User: Here is the target, the YjcQ protein: MAKDDYFKIVYVILKELYGCRKANQRIDLEAISPKRFNVEAGYLLSILEELLENGYVKGFIVKYSKTGKYVMNLEEIEITMNGIEYLQENSKMKQIYEMAKEIKDFIPGM

And here is the starting nanobody: DVQLQASGGGSVQAGGSLRLSCVASQNISRFPNLGWYRQVPGSQRERVALIWGGIPVYAGSVEGRFTISRDNAKNSIYLQMNNLKPEDSAVYYCRAFSGDDYWGQGTQVTVSS

In silico complex, binder last:
Amino acid sequence: MAKDDYFKIVYVILKELYGCRKANQRIDLEAISPKRFNVEAGYLLSILEELLENGYVKGFIVKYSKTGKYVMNLEEIEITMNGIEYLQENSKMKQIYEMAKEIKDFIPGM
Amino acid sequence: DVQLQASGGGSVQAGGSLRLSCVASQNISRFPNLGWYRQVPGSQRERVALIWGGIPVYAGSVEGRFTISRDNAKNSIYLQMNNLKPEDSAVYYCRAFSGDDYWGQGTQVTVSS
């Protein structure tokens, strides 16, 4: 488990959502997709659940059924004031993101 | 290029059911994201259901009524629509994407009260 991958993913999600909020645009779900980060879908969903639980994002609901998890209203995902504050207070995350951006893309997962 | 052919639309009374199909010209197993969208004239196209990297995602307005699925062997994406309402009337488009972005031509669903 790479702790750096977790915080890079968190940073990118919040940064994308902040940009969308400033531009009054809906998020492109591919920009924050499992493929975009080269991770398993369940892992990404767990990150989204933690962001939701901590109040950094809002607008969607994770539901549980006998066959698995599913998500309602994911396109309504928004960064909150707490999420913006978290994004701006984490200079280490910002540095990590700038390094990851230089690599350009995560490689699609196997 | 991948071509998507949507079908299964039609007219139905409120409370009825329809099953939309979307057949791809190439192997859909290479697409982690497969979805159904709908549009009424004068509005933006909205997501109805999406298999998002393997996770089903739905608009809140269709929860419990619509189910998205895929069949890789048939290169097909489906949308089972139950308990249809007049507000579900729209042109429904299928989509496959993973960087590249492909759309079907649409199939009309009309629900009368």

Where do they meet?

Advisor: The site combines target helices, including Leu29, Glu30, Lys35, Ala41 and Leu44, with a strand around Val71. The nanobody's CDR2 supplies most contacts: Trp52 lies among hydrophobic helix residues, while Pro56 and Tyr58 hydrogen-bond to the strand's backbone. All structures and outcomes here are computed, not measured. Numbering runs sequentially along each chain rather than following an antibody scheme, and mutations always refer to the binder.

User: What does G53R do?

Advisor: Predicted binding is far weaker. Gly53 in CDR2 only grazes target Pro34 and Ala41, and arginine leaves no reliable model of the complex. A long, charged side chain probably fits this spot poorly. The starting design stays.

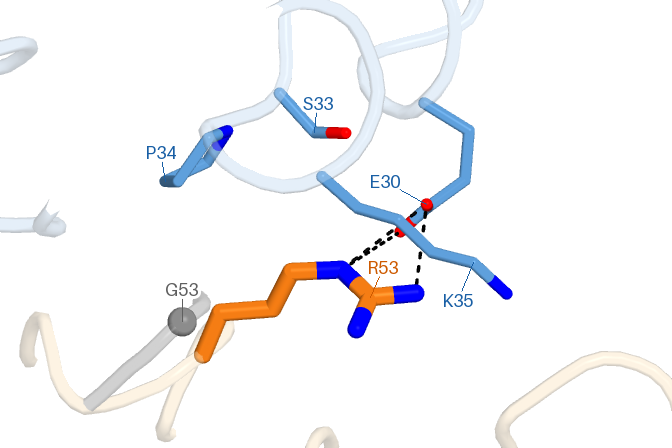
G53R near target Glu30, Ser33, Pro34 and Lys35, with the old side chain gray, the new one orange and target residues blue. Only one of the repeated predictions is pictured each time, with dashes for its possible hydrogen bonds; some don't hold up in repeat predictions, and the text doesn't count them.

User: What about P32Q+V57L+Y58R+S98R?

Advisor: Computed binding drops sharply, and the binder finds no dependable placement. Originally, Pro32 and Ser98 contact target Lys35, Val57 rests against target Val71 and Leu74, and Tyr58 covers target Tyr70 and Met72. Losing that aromatic ring or putting arginine near a lysine could each hurt.

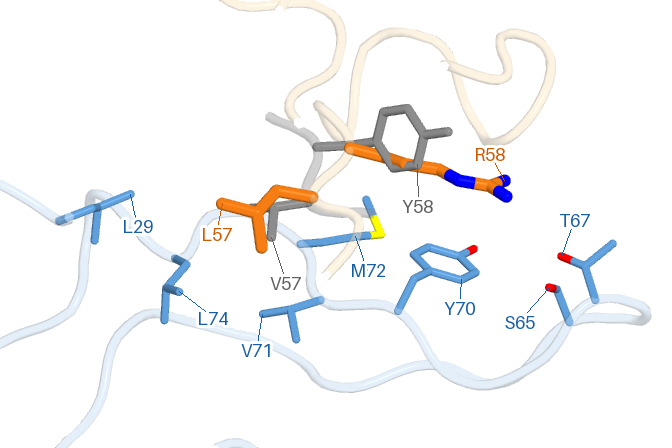
Y58R and V57L with target residues including Tyr70, Val71, Met72 and Leu74.

User: And W52Y+V57I+Y58F+F97I?

Advisor: This is predicted to be very harmful, with no trustworthy pose to inspect. The swaps look conservative, but Trp52 touches seven target residues, including Leu29, Pro34, Leu44 and Leu74. Tyrosine's smaller ring may fill that space poorly, though the other mutations could contribute.

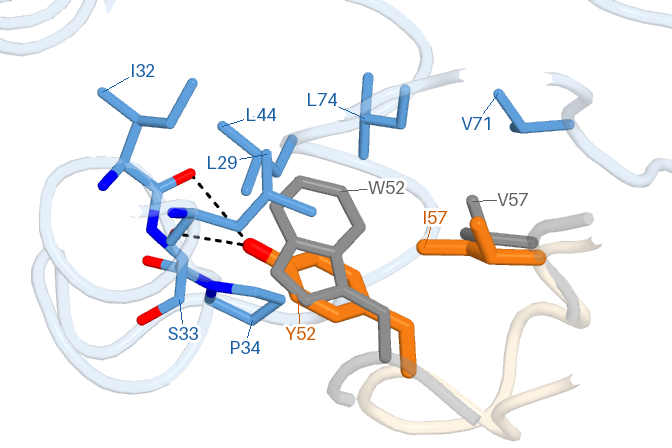
W52Y and V57I with target residues including Leu29, Pro34, Leu44 and Leu74.

User: How does P32Y+P56G+V57I+F97D fare?

Advisor: Computed binding goes up, making this the best design so far. Gly56 gives up proline's contact with target Tyr70 but keeps the backbone hydrogen bond to target Val71. Ile57 offers a larger hydrophobic side chain to the same Val71 and Leu74. Tyr32 trades target Lys35 for a faint touch on Glu40.

In CDR3, Asp97 replaces phenylalanine's packing on target Glu30 with a like charge, but binder Arg95 gains a salt bridge to that glutamate. Trp52 picks up target Leu45 while losing Ile32, Leu48 and its hydrogen bond to Leu29. With such mixed changes, no single mutation earns the credit.

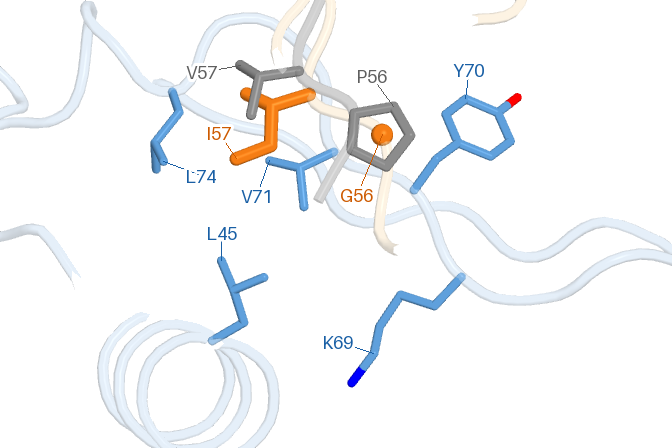
P56G and V57I with target Leu45, Lys69, Tyr70, Val71 and Leu74.

User: Building on that, what does R30G+L34I+A59R+D101S give?

Advisor: Predicted binding is much stronger, and all four mutations carry forward. Binder positions 30, 34 and 101 have no stable target contact before or after. Ala59 brushes target Met72 and Asn73, whereas Arg59 sits near target Arg26, a normally unfavorable pairing. The contacts don't explain the gain; an effect on loop shape is one possibility.

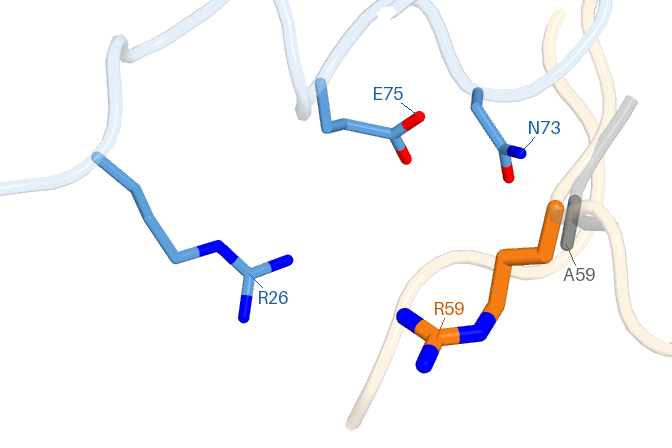
A59R with target Arg26, Asn73 and Glu75.

User: What happens with Y32D+N33I+G56L+I57V?

Advisor: Computed binding falls steeply against the best design so far. In CDR1, Tyr32 now leans on target Lys35; Asp32 keeps that contact and hydrogen-bonds to target Ser33. However, Ile33 replaces asparagine's hydrogen bond to target Glu30 with packing on Leu29 and Glu30, and Val57 loses target Val71. Leu56 only preserves the backbone bond. The losses may outweigh the additions.

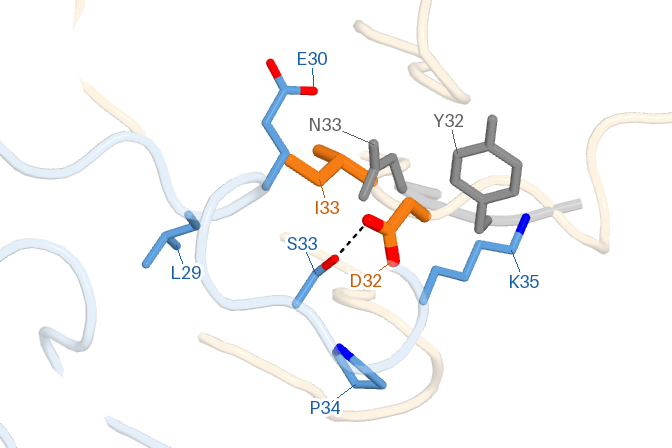
Y32D and N33I with target Leu29, Glu30, Ser33, Pro34 and Lys35.

User: How about N33V+I55Y+G56F+R59Y?

Advisor: Predicted binding is much weaker, and the model cannot settle on a pose. Valine cannot make Asn33's side-chain hydrogen bond to target Glu30. Ile55 fits against target Leu45 and Lys69, so aromatic rings at both 55 and 56 might crowd this part of CDR2.

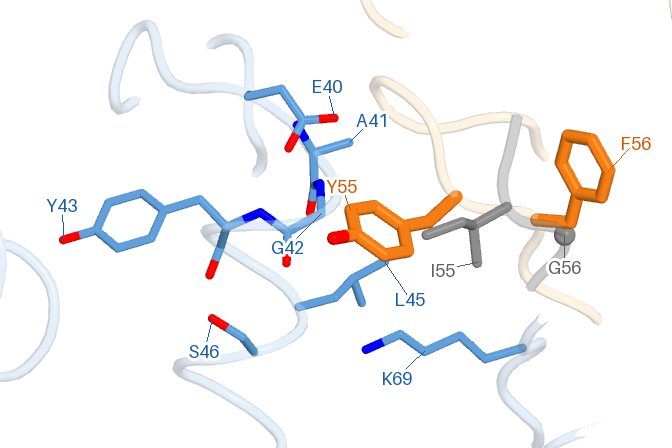
I55Y and G56F laid onto the earlier design's pose, with target residues including Ala41, Leu45 and Lys69.

User: And Y32D+N33I+I57V+D97F?

Advisor: The combination is predicted to be very harmful. Phe97 exchanges the like-charge pairing with target Glu30 for packing, and Asp32 hydrogen-bonds to target Ser33 and the backbone of Lys35. Yet Ile33 again forfeits the hydrogen bond to Glu30, and Val57 again loses target Val71. Gly56 is untouched, so this drop needs no leucine there.

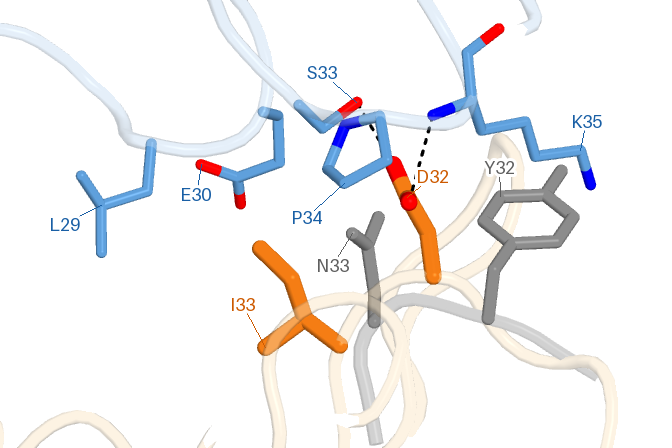
Y32D and N33I beside target Leu29, Glu30, Ser33, Pro34 and Lys35.

User: What does I28V+N33I+G56L+R59A do?

Advisor: Computed binding goes down a long way, leaving no credible pose. Binder Ile28 has no lasting target contact to lose. The candidate removes Asn33's polar group, adds bulk at strand-pairing Gly56 and reverses A59R, and their effects cannot be separated.

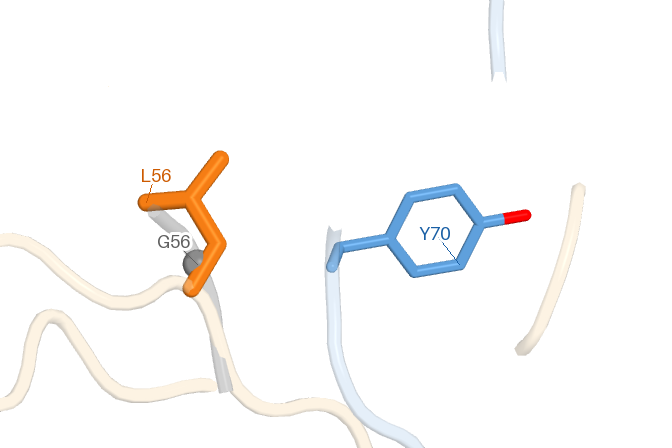
G56L beside target Tyr70.

User: What of G30S+N33I+I57V+R59A?

Advisor: Here predicted binding is far weaker. Binder position 30 stays out of contact, Val57 retains both target Val71 and Leu74, and Ala59 skims target Met72, Asn73 and Glu75. The clearest loss is at binder position 33, where isoleucine hardly reaches target Glu30 and the hydrogen bond disappears. That may contribute.

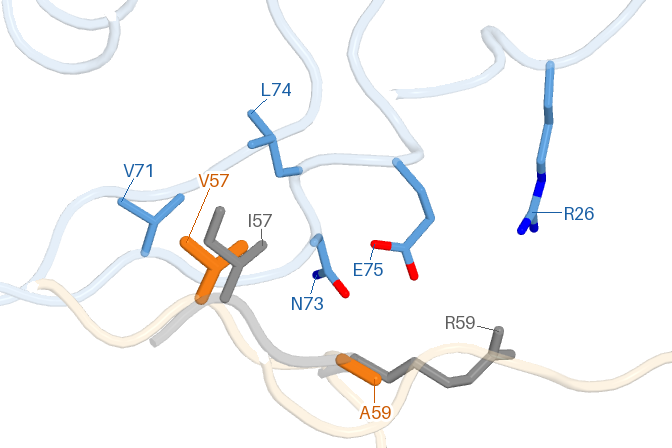
R59A and I57V with target Arg26, Val71, Asn73, Leu74 and Glu75.

User: How does Y32D+G54S+G56L+R59A compare?

Advisor: Computed binding goes down, though less steeply. Asp32 loses tyrosine's packing on target Lys35, Ser54 stays clear of the target like the glycine it replaces, and Leu56 keeps the backbone bond to target Val71 without adding contacts. Ala59 sheds the like charge near target Arg26, with no net benefit. Retaining Asn33 might soften the fall.

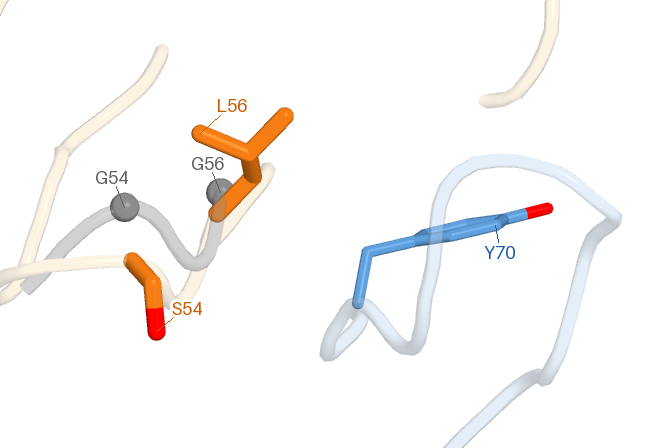
G56L and G54S near target Tyr70.

User: And N33W+I57L+Y58W+R95Y?

Advisor: These are predicted to be very harmful, and no convincing complex emerges. They remove two polar partners of target Glu30: Asn33's hydrogen bond and Arg95's salt bridge. They also reshape Ile57 and enlarge Tyr58, which may disturb the fit along the target strand.

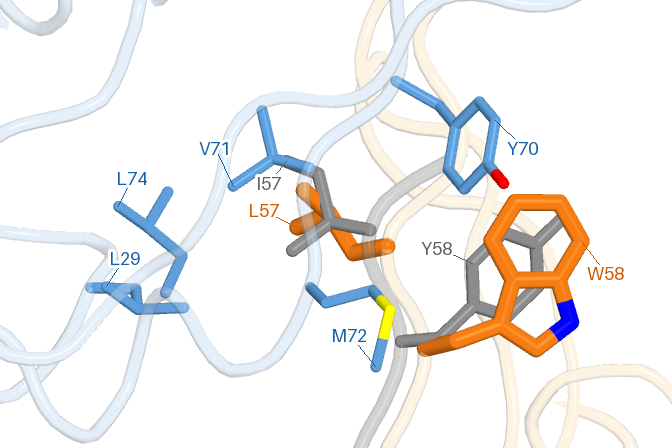
Y58W and I57L with target Leu29, Tyr70, Val71, Met72 and Leu74.

User: What does G53P do alone?

Advisor: It is predicted to be helpful and joins the best design so far. Where glycine only grazes target Ala41, proline packs against it. Binder Ile55 also gains Ala41, Leu50 reaches target Leu29, and Trp52 regains target Leu48. A compact, nonpolar ring plausibly suits this spot better than arginine, and it may also stiffen CDR2.

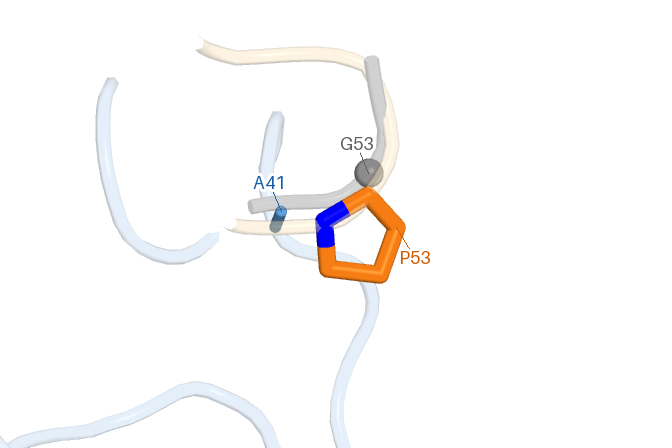
G53P beside target Ala41.

User: What about N33D on that design?

Advisor: Predicted binding is weaker. With Pro53 present, Asn33 only lightly touches target Glu30, but aspartate puts a negative charge beside it. Since the two side chains are similar in size, repulsion is the likely cause.

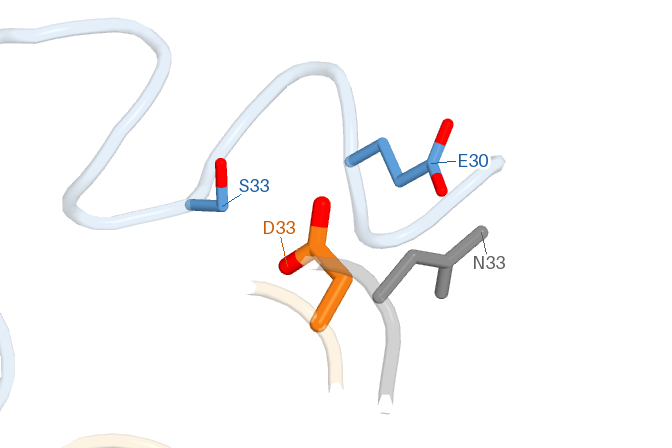
N33D with target Glu30 and Ser33.

User: How does Y32P+I34L+G56P+R59A fare?

Advisor: Restoring these starting residues sends computed binding sharply down. Pro32 still contacts target Lys35, Pro56 regains target Tyr70, and binder positions 34 and 59 remain marginal at most. Elsewhere, Leu50 loses target Leu29, and Asp97 approaches target Glu30 while Asn33 hydrogen-bonds to it. These shifts hardly explain so large a drop.

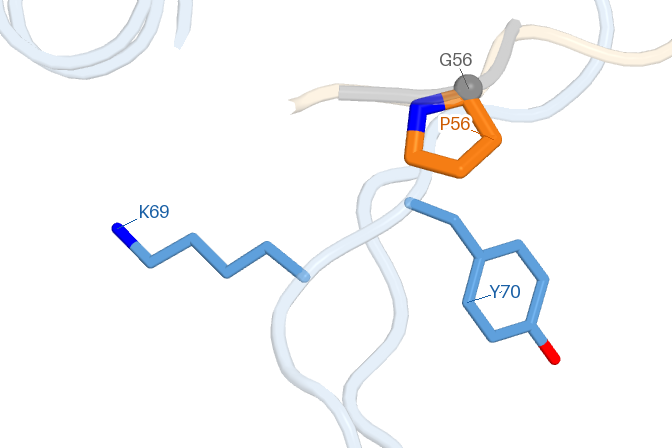
G56P with target Lys69 and Tyr70.

User: And Y32F+P53S+G54D+G56N?

Advisor: Predicted binding is much weaker. Phe32 keeps target Lys35, Asn56 keeps the backbone bond, and Asp54 loses glycine's faint touch on target Lys69. Ser53 scarcely reaches target Ala41, while Leu50 loses target Leu29 and Trp52 loses target Leu48. Binder Asn33 and Arg95 regain polar contacts with target Glu30, but apparently cannot make up for the lost hydrophobic packing.

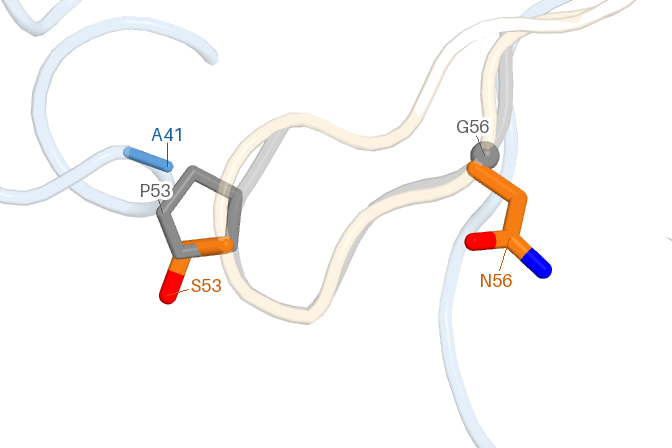
G56N and P53S near target Ala41.

User: What does Y32W+G54R+Y58V+R59Q give?

Advisor: Computed binding drops heavily, without a dependable pose. Valine cannot match Tyr58's coverage of target Tyr70 and Met72, and Arg54 brings a positive charge where glycine skims target Lys69. Either could matter, as could the bulkier Trp32 or the loss of Arg59.

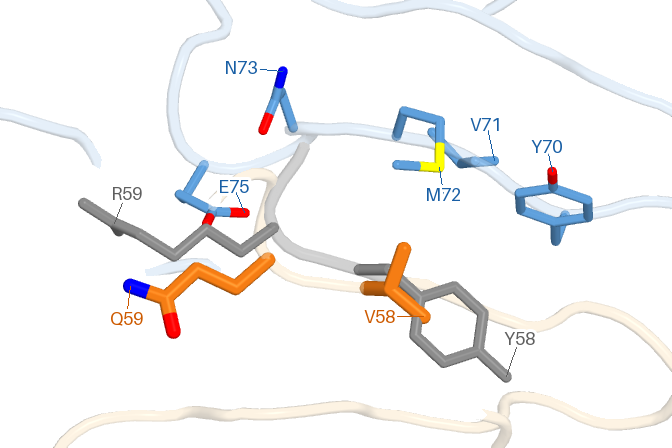
Y58V and R59Q with target Tyr70, Val71, Met72, Asn73 and Glu75.

User: Which design is best overall?

Advisor: The one carrying R30G+P32Y+L34I+G53P+P56G+V57I+A59R+F97D+D101S. Its predicted binding is far stronger than the starting design's, and its interface is modelled with confidence.

Its sequence is: DVQLQASGGGSVQAGGSLRLSCVASQNISGFYNIGWYRQVPGSQRERVALIWPGIGIYRGSVEGRFTISRDNAKNSIYLQMNNLKPEDSAVYYCRADSGDSYWGQGTQVTVSS

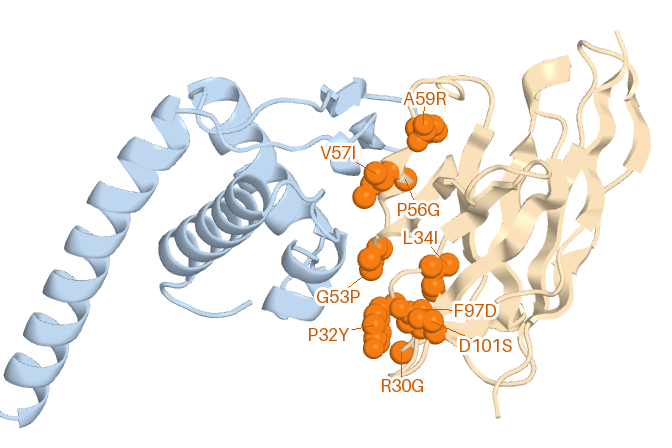
The final complex, with the target pale blue, the binder pale orange and side chains that differ from the start as orange spheres.

User: So what does this target want from a binder?

Advisor: The predictions favor a hydrophobic CDR2 against the helices: a large aromatic Trp52 on target Pro34, Leu44, Leu48 and Leu74, a compact Pro53 on Ala41, and aliphatic Leu50 and Ile55 on Leu29 and Leu45, respectively. Along the strand, they favor Gly56 and Tyr58 bonding to the target backbone, with branched Ile57 on target Val71 and Leu74 and Tyr58's ring on Tyr70 and Met72. At the edges, binder Tyr32 meets target Lys35, Gly60 bonds to target Asn73, and Glu63 forms a salt bridge with target Lys63.

The clearest things to avoid are arginine at binder position 53 and aspartate at 33, each tested alone. Hydrophobic residues at 33 and replacing Trp52, Tyr58 or the adopted Gly56 and Arg59 also look unfavorable, though that evidence comes only from combined mutations.